The starting design is an antibody Fv modelled against a HutD/Ves family protein from Burkholderiaceae. Its heavy and light chains close around the target's C-terminal tail, while its loops reach onto the neighboring strands and a nearby loop.

Target sequence: MKPEAAAPSSAASAAQVAVRRFEYAQLQAEPWANGNGITRTIARGSAAGHGEDTDWRVSLATLNTSARFSQFAGFERTFVLLDEGAVKLRSQEVRIDAQRGQPVHFSGDLDLWSTLSTAPVNALNVMTRRGRCGSSVSVLSGSSSIAAAPIRLLIGLSGQWSVRGGMLDGVLLGPLQGILIERSREPLDLVPLGAGAELISITIAPLSL

Starting design: VH: QVQLQESGPGLVKPSETLSLTCTVSGFSESWRIDHWVRQAPGKGLEWLGVIYGGVVTVYNTPFTSRLTISVDTSKNQFSLKLSSVTAADTAVYYCARGTYEEGQHWGQGTLVTVSS VL: EIVLTQSPDFQSVTPKEKVTITCRASQSVSSSLHWYQQKPDQSPKLLIKHASQSVSGIPSRFSGSGSGTDFTLTINSLEAEDAATYYCQQSYSERVTFGQGTKLEIK

In silico complex, binder last:
């Protein structure tokens, strides 16, 4: 069962670049009614950047126990385990194994049972409404350049990262610190500071086809 | 870069199954959102359907009983099967992939003629 | 099903002229309407995305406008290589549809 998060209101112009820093400790924790977990919503929005529909959502979840995985009909999901351990998602026809830092993608329509090798564990969820928008989720460990996209989120997983480009020159991200960038037309350079650093890069864009 | 190429028989007999394969090179490991579109000679573009992430399909309504779109991840391919074809199914068939960067990749198209 | 109706079906035009093509949707598609160019024996090529957004590599003479149900593609100074068929396409619905096409020929 997904918690309802507050949505940005307004049909504001899509012309303005918007930049917002966030970190895990400052996100509002929303306990599940059944006590089996917590959700912290980072951001949500529509595919066009205006309108009332929720077409995408990015959140951090704490999973307290093995259980049936919530279904989100009509959405595509990407799941990234953030802690050591493993999460196995199973049905009669589908086997999905999630390891720390390795994104897995699946339909929100699937009726899956989760098995946790350890609990609790934290995970990133990226959801996009099928047909309206899509996402790309990568975990980076070396210097990279990422292209412009209407919506970009960068979240530190380990170590320190420098984000450079446009308004963002020299922004530093440590573990579970992040930045949301909307409507920028400029590429970004992502530079790890030291060995063993990992960064989650998320892009979301409306689909034209 | 990502490139798509359609392949399959150019001639299919009425009542048989049209079968095409789209081979993708320059593969990205992100989302796989793959479409089939056709164009009858002298006519406009007709969307047939899509497969998301190799699992979920949506078909254009007239084709729901005849169309199957599937994926073979081991070969970097996705496929079209259209059963019970008639002359009305004669068309150039395109495969296409939508990307999150608002780019699109189209195959060059392959003509399939349905003739006895 | 969302039906897209283009106007005109055909237009014979002179280079350097301004050309306007319209697309009307049977219901609101917000800004999820896109324009394509298709030259003979070629695959379609995206020109304008999300009603009015430019596409990398597309000449600036192509522009789009509109939202909801009424959309326009404009070619501000037609070039000879712009002879082609033009399609609108919506991605608002899970089922994609295209307009019937507008053929432009050069006089």
């Amino acid at each position: 069962m997904k918690p309802e998060a507050a949505a940005p209101s307004s049909a504001a112009s899509a012309a303005q670049v918007a930049v917002r820093r966030f970190e895990y400790a400052q996100l509002q924790a929303e306990p599940w009614a059944n006590g089996n977990g917590i959700t912290r919503t980072i951001a949500r929005g529509s595919a066009a950047g205006h309108g009332e529909d929720t077409d995408w959502r990015v959140s951090l979840a704490t999973l307290n126990t093995s259980a049936r995985f919530s279904q989100f009909a009509g959405f595509e999901r990407t799941f990234v385990l953030l802690d050591e351990g493993a999460v196995k998602l199973r049905s009669q026809e589908v086997r999905i194994d999630a390891q720390r830092g390795q994104p897995v993608h699946f339909s929100g329509d699937l009726d899956l049972w989760s098995t946790l090798s350890t609990a609790p564990v934290n995970a990133l969820n990226v959801m996009t409404r099928r047909g309206r928008c899509g996402s790309s989720v990568s975990v980076l460990s070396g210097s990279s350049s990422i292209a412009a996209a209407p919506i970009r989120l960068l979240i530190g997983l380990s170590g320190q990262w420098s984000v450079r480009g446009g308004m963002l020159d020299g922004v530093l991200l440590g573990p579970l610190q992040g930045i949301l960038i909307e409507r920028s037309r400029e590429p970004l350079d992502l530079v790890p500071l030291g060995a063993g650093a990992e960064l989650i890069s998320i892009t979301i864009a409306p689909l034209s086809l | 870069q990502v490139q798509l190429q359609e392949s399959g028989p150019g001639l299919v007999k009425p009542s048989e199954t049209l079968s095409l394969t789209c081979t993708v090179s320059g593969f990205s490991e992100s989302w796989r959102i793959d479409h089939w579109v056709r164009q009858a000679p002298g006519k406009g573009l007709e969307w047939l359907g899509v497969i998301y992430g190799g699992v979920v399909t949506v078909y254009n309504t007239p084709f729901t009983s005849r169309l199957t779109i599937s994926v073979d991840t081991s070969k970097n391919q996705f496929s079209l099967k259209l059963s019970s074809v008639t002359a009305a199914d004669t068309a150039v068939y395109y495969c296409a992939r939508g990307t999150y960067e608002e780019g699109q990749h189209w195959g060059q198209g392959t003509l399939v003629t349905v003739s006895s | 099903e969302i039906v897209l109706t283009q106007s005109p079906d055909f237009q014979s035009v002179t280079p350097k002229e301004k050309v306007t093509i319209t697309c009307r949707a049977s219901q609101s598609v917000s800004s999820s309407l896109h324009w394509y160019q298709q030259k003979p024996d070629q695959s379609p090529k995206l020109l304008i995305k999300h009603a009015s957004q430019s596409v990398s590599g597309i000449p600036s003479r192509f522009s789009g406008s509109g939202s909801g149900t009424d959309f326009t593609l404009t070619i501000n100074s037609l070039e000879a290589e712009d002879a082609a068929t033009y399609y609108c396409q919506q991605s608002y619905s899970e089922r994609v549809t295209f307009g019937q096409g507008t053929k432009l020929e050069i006089k």

Residues are numbered sequentially along each chain, not by an antibody scheme. Binder residues are marked heavy or light, and all others belong to the target. Every structure and binding effect here comes from calculation, not from experiment.

The target's last residue, L209, lies against heavy H35, Q104 and W106. Heavy Q104 and light Q89 hydrogen-bond to S208, and light S91 to the backbone of L207. On the strands, heavy W31 covers E76, H105 and S135, and heavy Y100 lies along G134 to S136. Heavy Y52, heavy V56 and light Y92 meet the target loop from R130 to R132.

## Mutant 1: heavy H35W

What does heavy H35W, in CDR-H1, do?

Prediction: It ranks worse, and the start remains the running best. The histidine touches L209 and hydrogen-bonds to its backbone, whereas the tryptophan mutant cannot be placed reliably. The larger ring probably crowds the end of the tail.

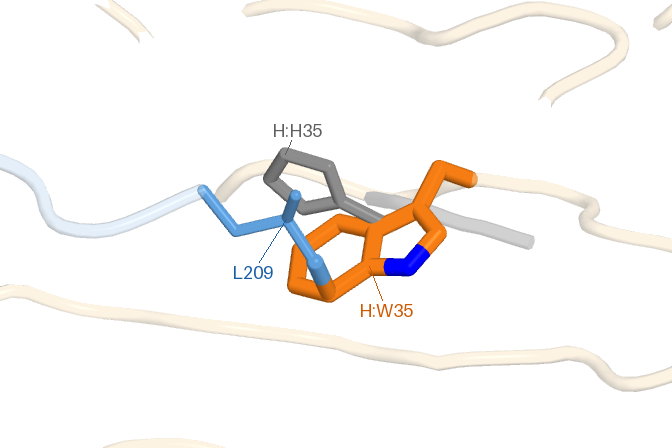
Heavy H35W beside target L209, with the old side chain in gray, the new one in orange and the target in blue. Here and below, any dashes link polar atoms that lie close in one sampled model; only those that persist from model to model count as bonds in the text.

## Mutant 2: heavy Y100V

How does heavy Y100V, in CDR-H3, fare?

Prediction: Predicted binding is much stronger, and this mutant becomes the running best. Valine keeps the contacts with G134 and S135 but gives up S136. Its neighbor, heavy E101, now hydrogen-bonds to S136 and rests against T203. A compact nonpolar side chain may let the loop settle better on these strands.

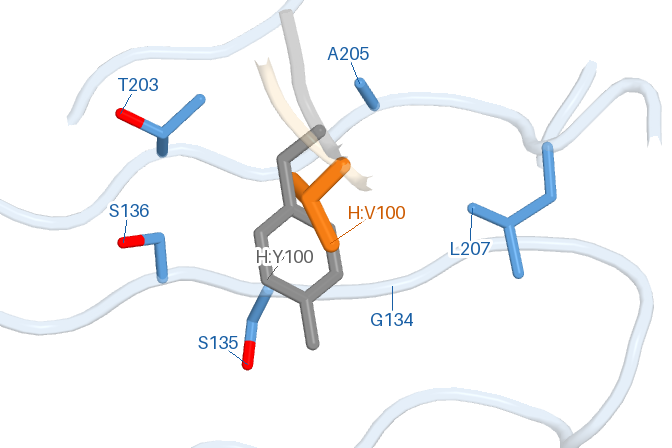
Heavy Y100V with target G134, S135, S136 and T203.

## Mutant 3: heavy W31R, light H34Y

What happens when heavy W31R in CDR-H1 is paired with light H34Y in CDR-L1?

Prediction: The pair is strongly disfavored by the calculation. Arginine still reaches H105 but loses the tryptophan's contact with E76, forming no salt bridge in return. The tyrosine stays against S208 and adds a hydrogen bond to the L207 backbone. Elsewhere, light H50 loses its bond to the P206 backbone and light E94 gains a salt bridge with R130. These mixed changes do not show which replacement is responsible.

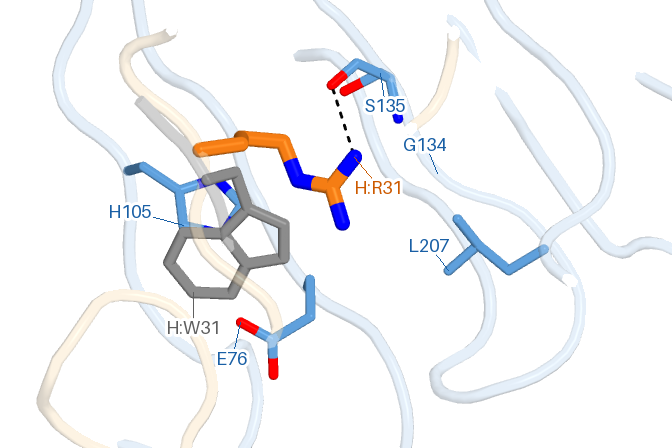
Heavy W31R with target E76, H105 and S135.

## Mutant 4: heavy W31L, H35Y, Q104L

What about heavy W31L and H35Y in CDR-H1, together with heavy Q104L in CDR-H3?

Prediction: This mutant ranks far worse than the running best. It yields no dependable pose, so only the old contacts can be read. Heavy W31 covers E76 and H105, heavy H35 and Q104 flank L209, and the glutamine hydrogen-bonds to S208. A leucine side chain cannot make that bond, and tyrosine may crowd the tail, but the effects cannot be separated.

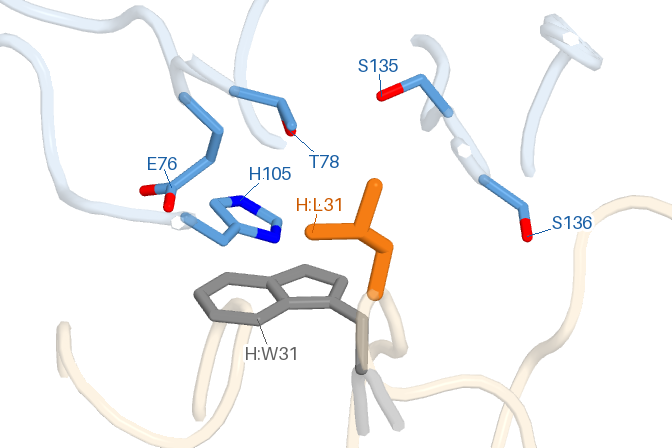
Heavy W31L, laid onto the earlier design's pose, with target E76, H105 and S135.

## Mutant 5: heavy E101Q

Does removing a CDR-H3 charge with heavy E101Q matter?

Prediction: Predicted binding is essentially unchanged, and glutamate stays. Glutamine keeps the contact with T203 but lets go of S136, hydrogen bond included. Neither the charge nor that bond seems essential, so the bond is unlikely to explain the gain from heavy Y100V by itself.

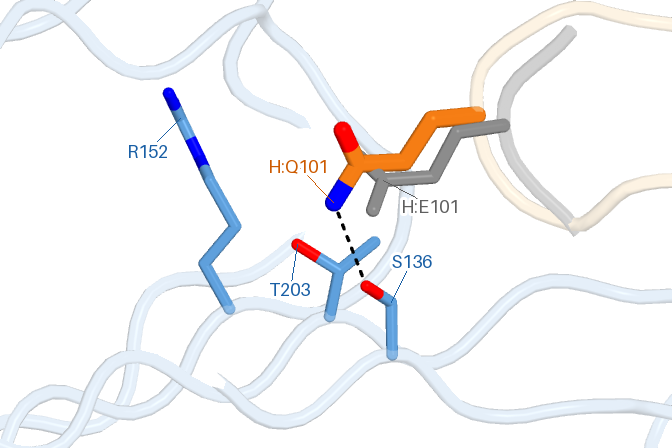
Heavy E101Q with target S136, R152 and T203.

## Mutant 6: heavy G98A

What does adding a methyl group to CDR-H3 with heavy G98A do?

Prediction: It is predicted to be neutral and is not kept. Glycine only grazes L209, while alanine sits against it. Light H34 gains a hydrogen bond to the S208 backbone, but the bonds from heavy E101 to S136 and light H50 to P206 disappear. Gains and losses may cancel.

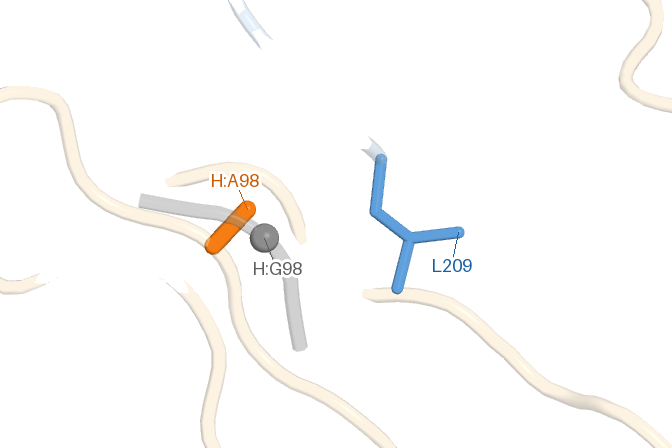
Heavy G98A beside target L209.

## Mutant 7: heavy G98Y, light E94R

How do heavy G98Y in CDR-H3 and light E94R in CDR-L3 fare together?

Prediction: Predicted binding is much weaker. In the running best, the glycine just reaches L209 and light E94 has no steady partner; the mutant has no trustworthy pose. Tyrosine may overfill the space beside L209, and arginine may be repelled by the nearby R130. Either could account for the result.

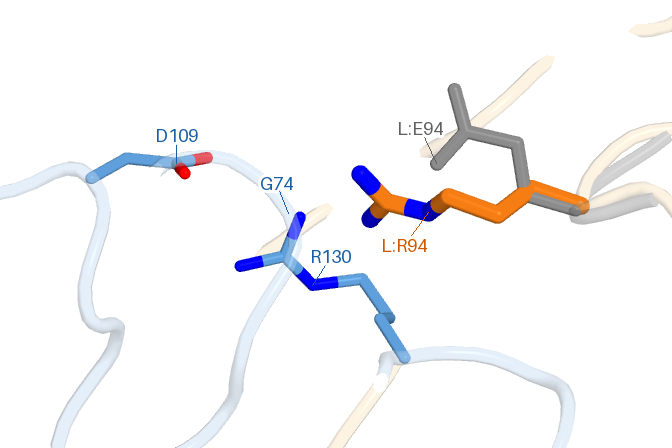
Light E94R, laid onto the earlier design's pose, with target G74, D109 and R130.

## Mutant 8: heavy W31Y, light H34L, H50N

What follows from heavy W31Y in CDR-H1, light H34L in CDR-L1 and light H50N in CDR-L2?

Prediction: The combination is predicted to be strongly deleterious. The binder shifts on the target, and tyrosine holds H105 but not E76. Leucine still touches S208. Light H50 lies along P206 to S208 and hydrogen-bonds to the P206 backbone, whereas asparagine merely touches P206. A looser hold on the tail is a plausible cause, though no replacement is tested alone.

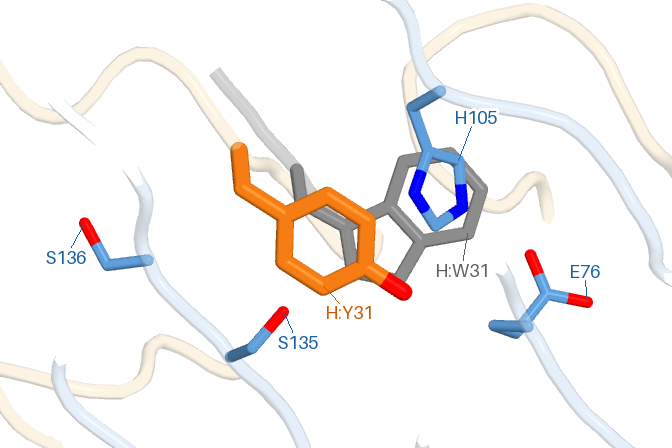
Heavy W31Y with target E76, H105, S135 and S136.

## Mutant 9: heavy V100T

What is the effect of heavy V100T, which exchanges a methyl for a hydroxyl in CDR-H3?

Prediction: Predicted binding is sharply reduced. Valine rests on G134 and S135, but with threonine the complex cannot be modelled with confidence. Because the two side chains are nearly the same shape, polarity is the likely cause: a hydroxyl is costly to bury without a hydrogen-bond partner.

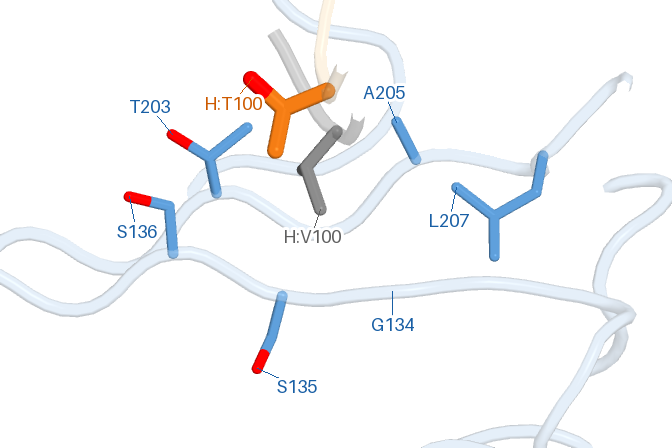
Heavy V100T, laid onto the earlier design's pose, with target G134, S135, A205 and L207.

## Mutant 10: heavy V100Y, light S91Y

What if both CDR3 loops receive a tyrosine, through heavy V100Y and light S91Y?

Prediction: The mutant ranks far worse. No reliable pose emerges. It gives up the valine on G134 and S135, reversing an earlier large gain, as well as the small serine that touches S208 and bonds to the L207 backbone. The reversal may be enough to explain the drop, so the effect of light S91Y remains uncertain.

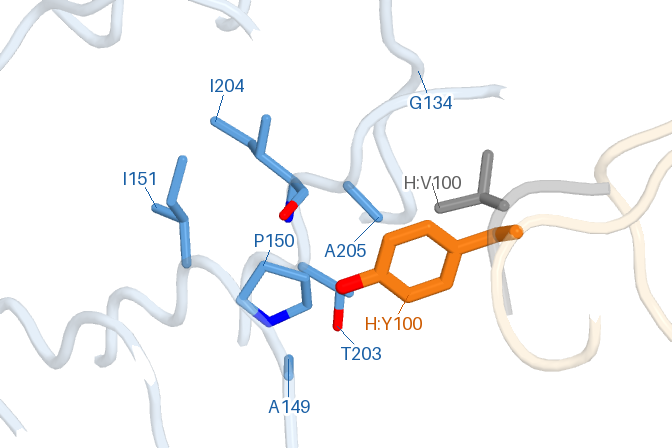
Heavy V100Y, laid onto the earlier design's pose, with target G134, T203 and A205.

## Mutant 11: heavy V56E

How does the design respond to an acid in CDR-H2, heavy V56E?

Prediction: It ranks about the same, and the running best stands. Glutamate keeps the valine's contact with R130 and adds a hydrogen bond to S107, but it also comes close to the negatively charged D109. That repulsion may offset the new bond.

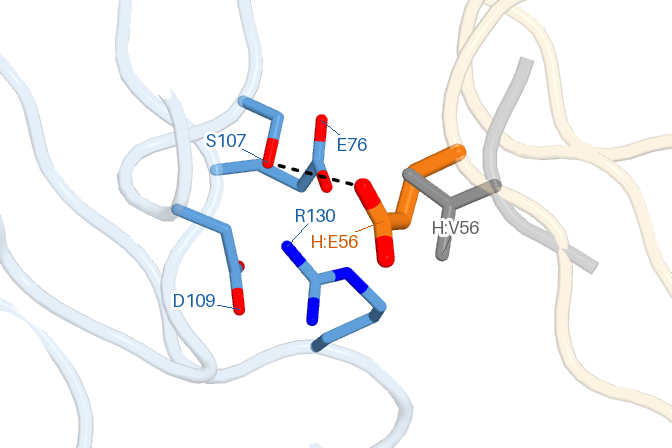
Heavy V56E with target E76, S107, D109 and R130.

## Mutant 12: heavy V56T, G98V

What comes of combining heavy V56T in CDR-H2 with heavy G98V in CDR-H3?

Prediction: Predicted binding is improved, and both replacements enter the running best. Threonine retains R130, reaches S107 and hydrogen-bonds to E76, without bringing a charge near D109. The new valine presses against L209, which glycine hardly reaches, and light H34 gains a bond to the S208 backbone. Better polar pairing and a better-filled pocket may both help, but neither replacement can take the credit alone.

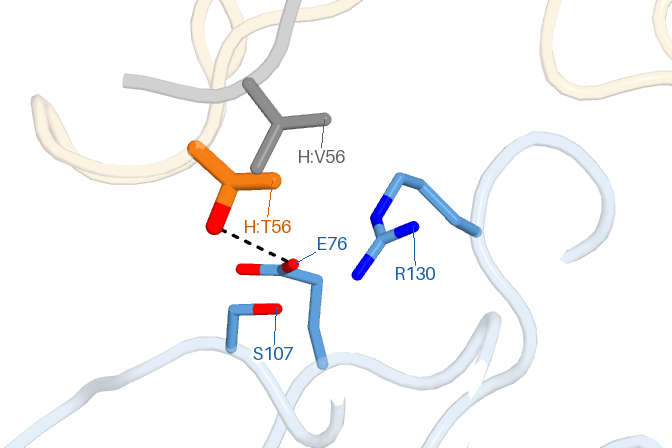
Heavy V56T with target E76, S107 and R130.

## Mutant 13: heavy W31T, G53N, light V96F

How do heavy W31T in CDR-H1, heavy G53N in CDR-H2 and light V96F in CDR-L3 perform together?

Prediction: The trio is favored by the calculation and becomes the running best. Threonine gives up most of the tryptophan's contact with E76, H105 and S135. Asparagine, however, now meets H105 from a position that had no steady contact. Phenylalanine keeps the valine's contact with L209 and extends to G131. Heavy N53 may partly stand in for the lost ring, although the individual contributions are unresolved.

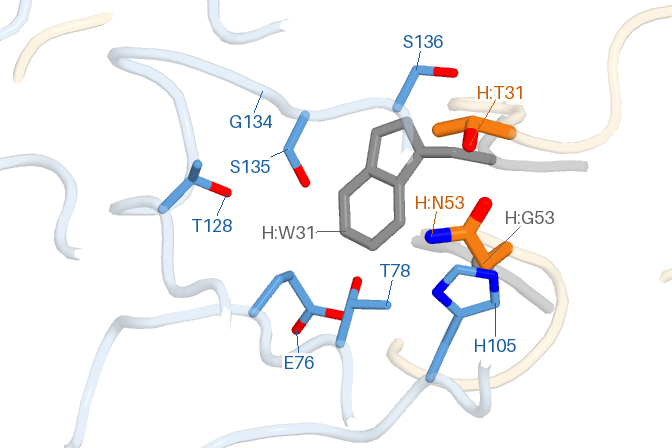
Heavy W31T and G53N with target E76, H105, S135 and S136.

## Mutant 14: heavy V100L

Does lengthening a CDR-H3 side chain with heavy V100L make a difference?

Prediction: The replacement is predicted to be neutral, so valine stays. Leucine covers G134, S135 and T203 as valine now does, and adds S136, while heavy E101 loses its hydrogen bond to T203. The site appears to accept either aliphatic side chain.

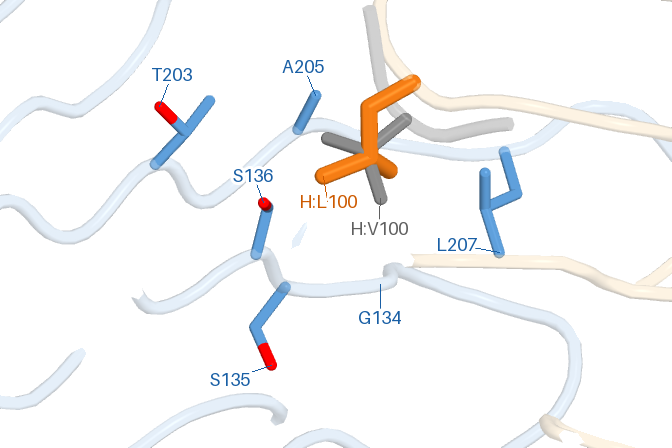
Heavy V100L with target G134, S135, S136 and T203.

## Mutant 15: light S91N

What does light S91N do in CDR-L3?

Prediction: Predicted binding is about unchanged, and serine is retained. Both residues touch G131 and hydrogen-bond to the backbones of G131 and L207. Either small polar residue seems able to bridge the target's loop and tail.

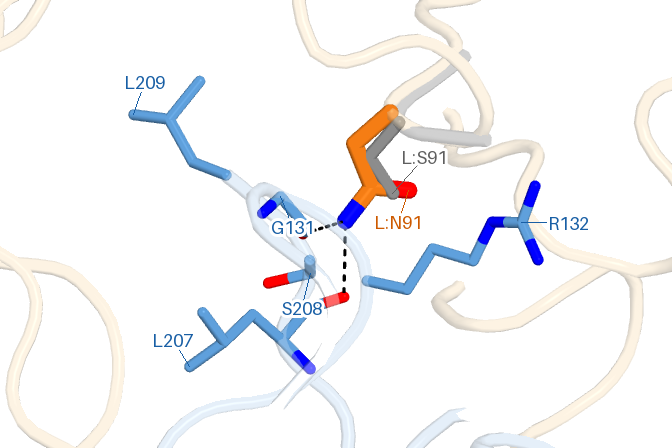
Light S91N with target G131, R132, L207 and S208.

## Mutant 16: light F96T

What happens when light F96T removes a ring from CDR-L3?

Prediction: The mutant ranks about level with the running best and is not carried forward. Threonine loses G131 and only brushes L209, while heavy T31 gains a bond to the S135 backbone and heavy I33 regains contact with L207. The ring appears dispensable, which suggests that the gain in mutant 13 owes more to its heavy-chain replacements.

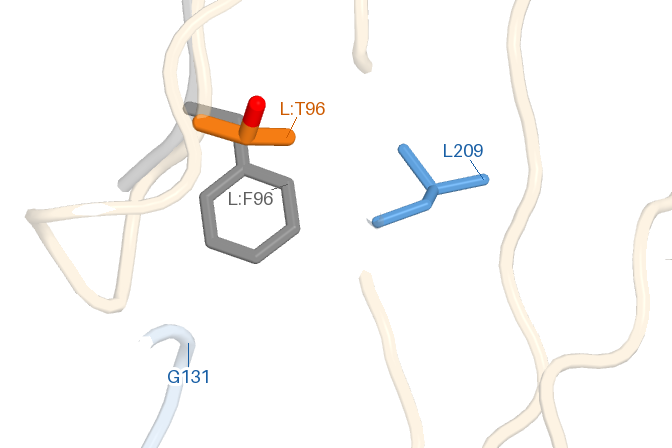
Light F96T with target G131 and L209.

## The resulting design

The overall best is mutant 13, which carries heavy W31T, G53N, V56T, G98V and Y100V with light V96F. It ranks far better than the start, and its interface is predicted with confidence.

Final design: VH: QVQLQESGPGLVKPSETLSLTCTVSGFSESTRIDHWVRQAPGKGLEWLGVIYNGVTTVYNTPFTSRLTISVDTSKNQFSLKLSSVTAADTAVYYCARVTVEEGQHWGQGTLVTVSS VL: EIVLTQSPDFQSVTPKEKVTITCRASQSVSSSLHWYQQKPDQSPKLLIKHASQSVSGIPSRFSGSGSGTDFTLTINSLEAEDAATYYCQQSYSERFTFGQGTKLEIK

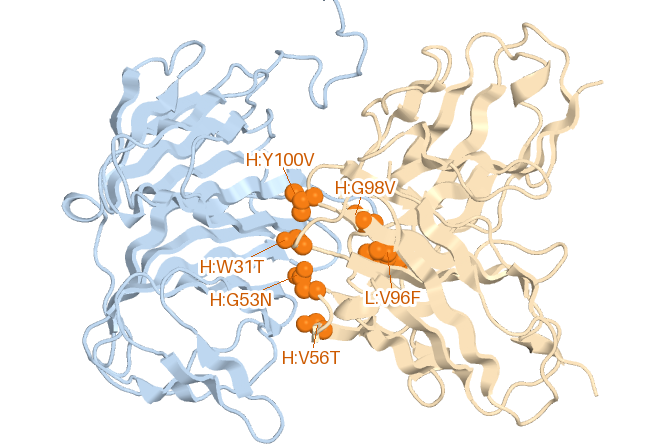
The final complex, with the target in pale blue, the binder in pale orange and the side chains that differ from the start as orange spheres.

## What this target wants

The predictions favor a snug pocket around the target's tail. Heavy H35, V98, Q104 and W106 surround L209, and light H50 lies along P206 to S208. Polar residues supply the hydrogen bonds, mostly to the tail's backbone: heavy H35 and Q104, light H34 and Q89, and serine or asparagine at light 91.

On the strands, the clearest preference is for an aliphatic side chain, valine or leucine, at heavy 100 against G134 and S135. Near E76, H105 and S107, the favored combinations use small, uncharged polar residues at heavy 31, 53 and 56. Heavy Y52 and light Y92 and E94 hold the loop bearing R130 and R132. Heavy 101 tolerates glutamine, and light 96 tolerates threonine.

The predictions argue against tryptophan at heavy 35 and against threonine or tyrosine at heavy 100. With less certainty, because the replacements come in combination, they also disfavor tyrosines crowded around the tail, the loss of heavy Q104 or light H50, and a positive charge facing R130.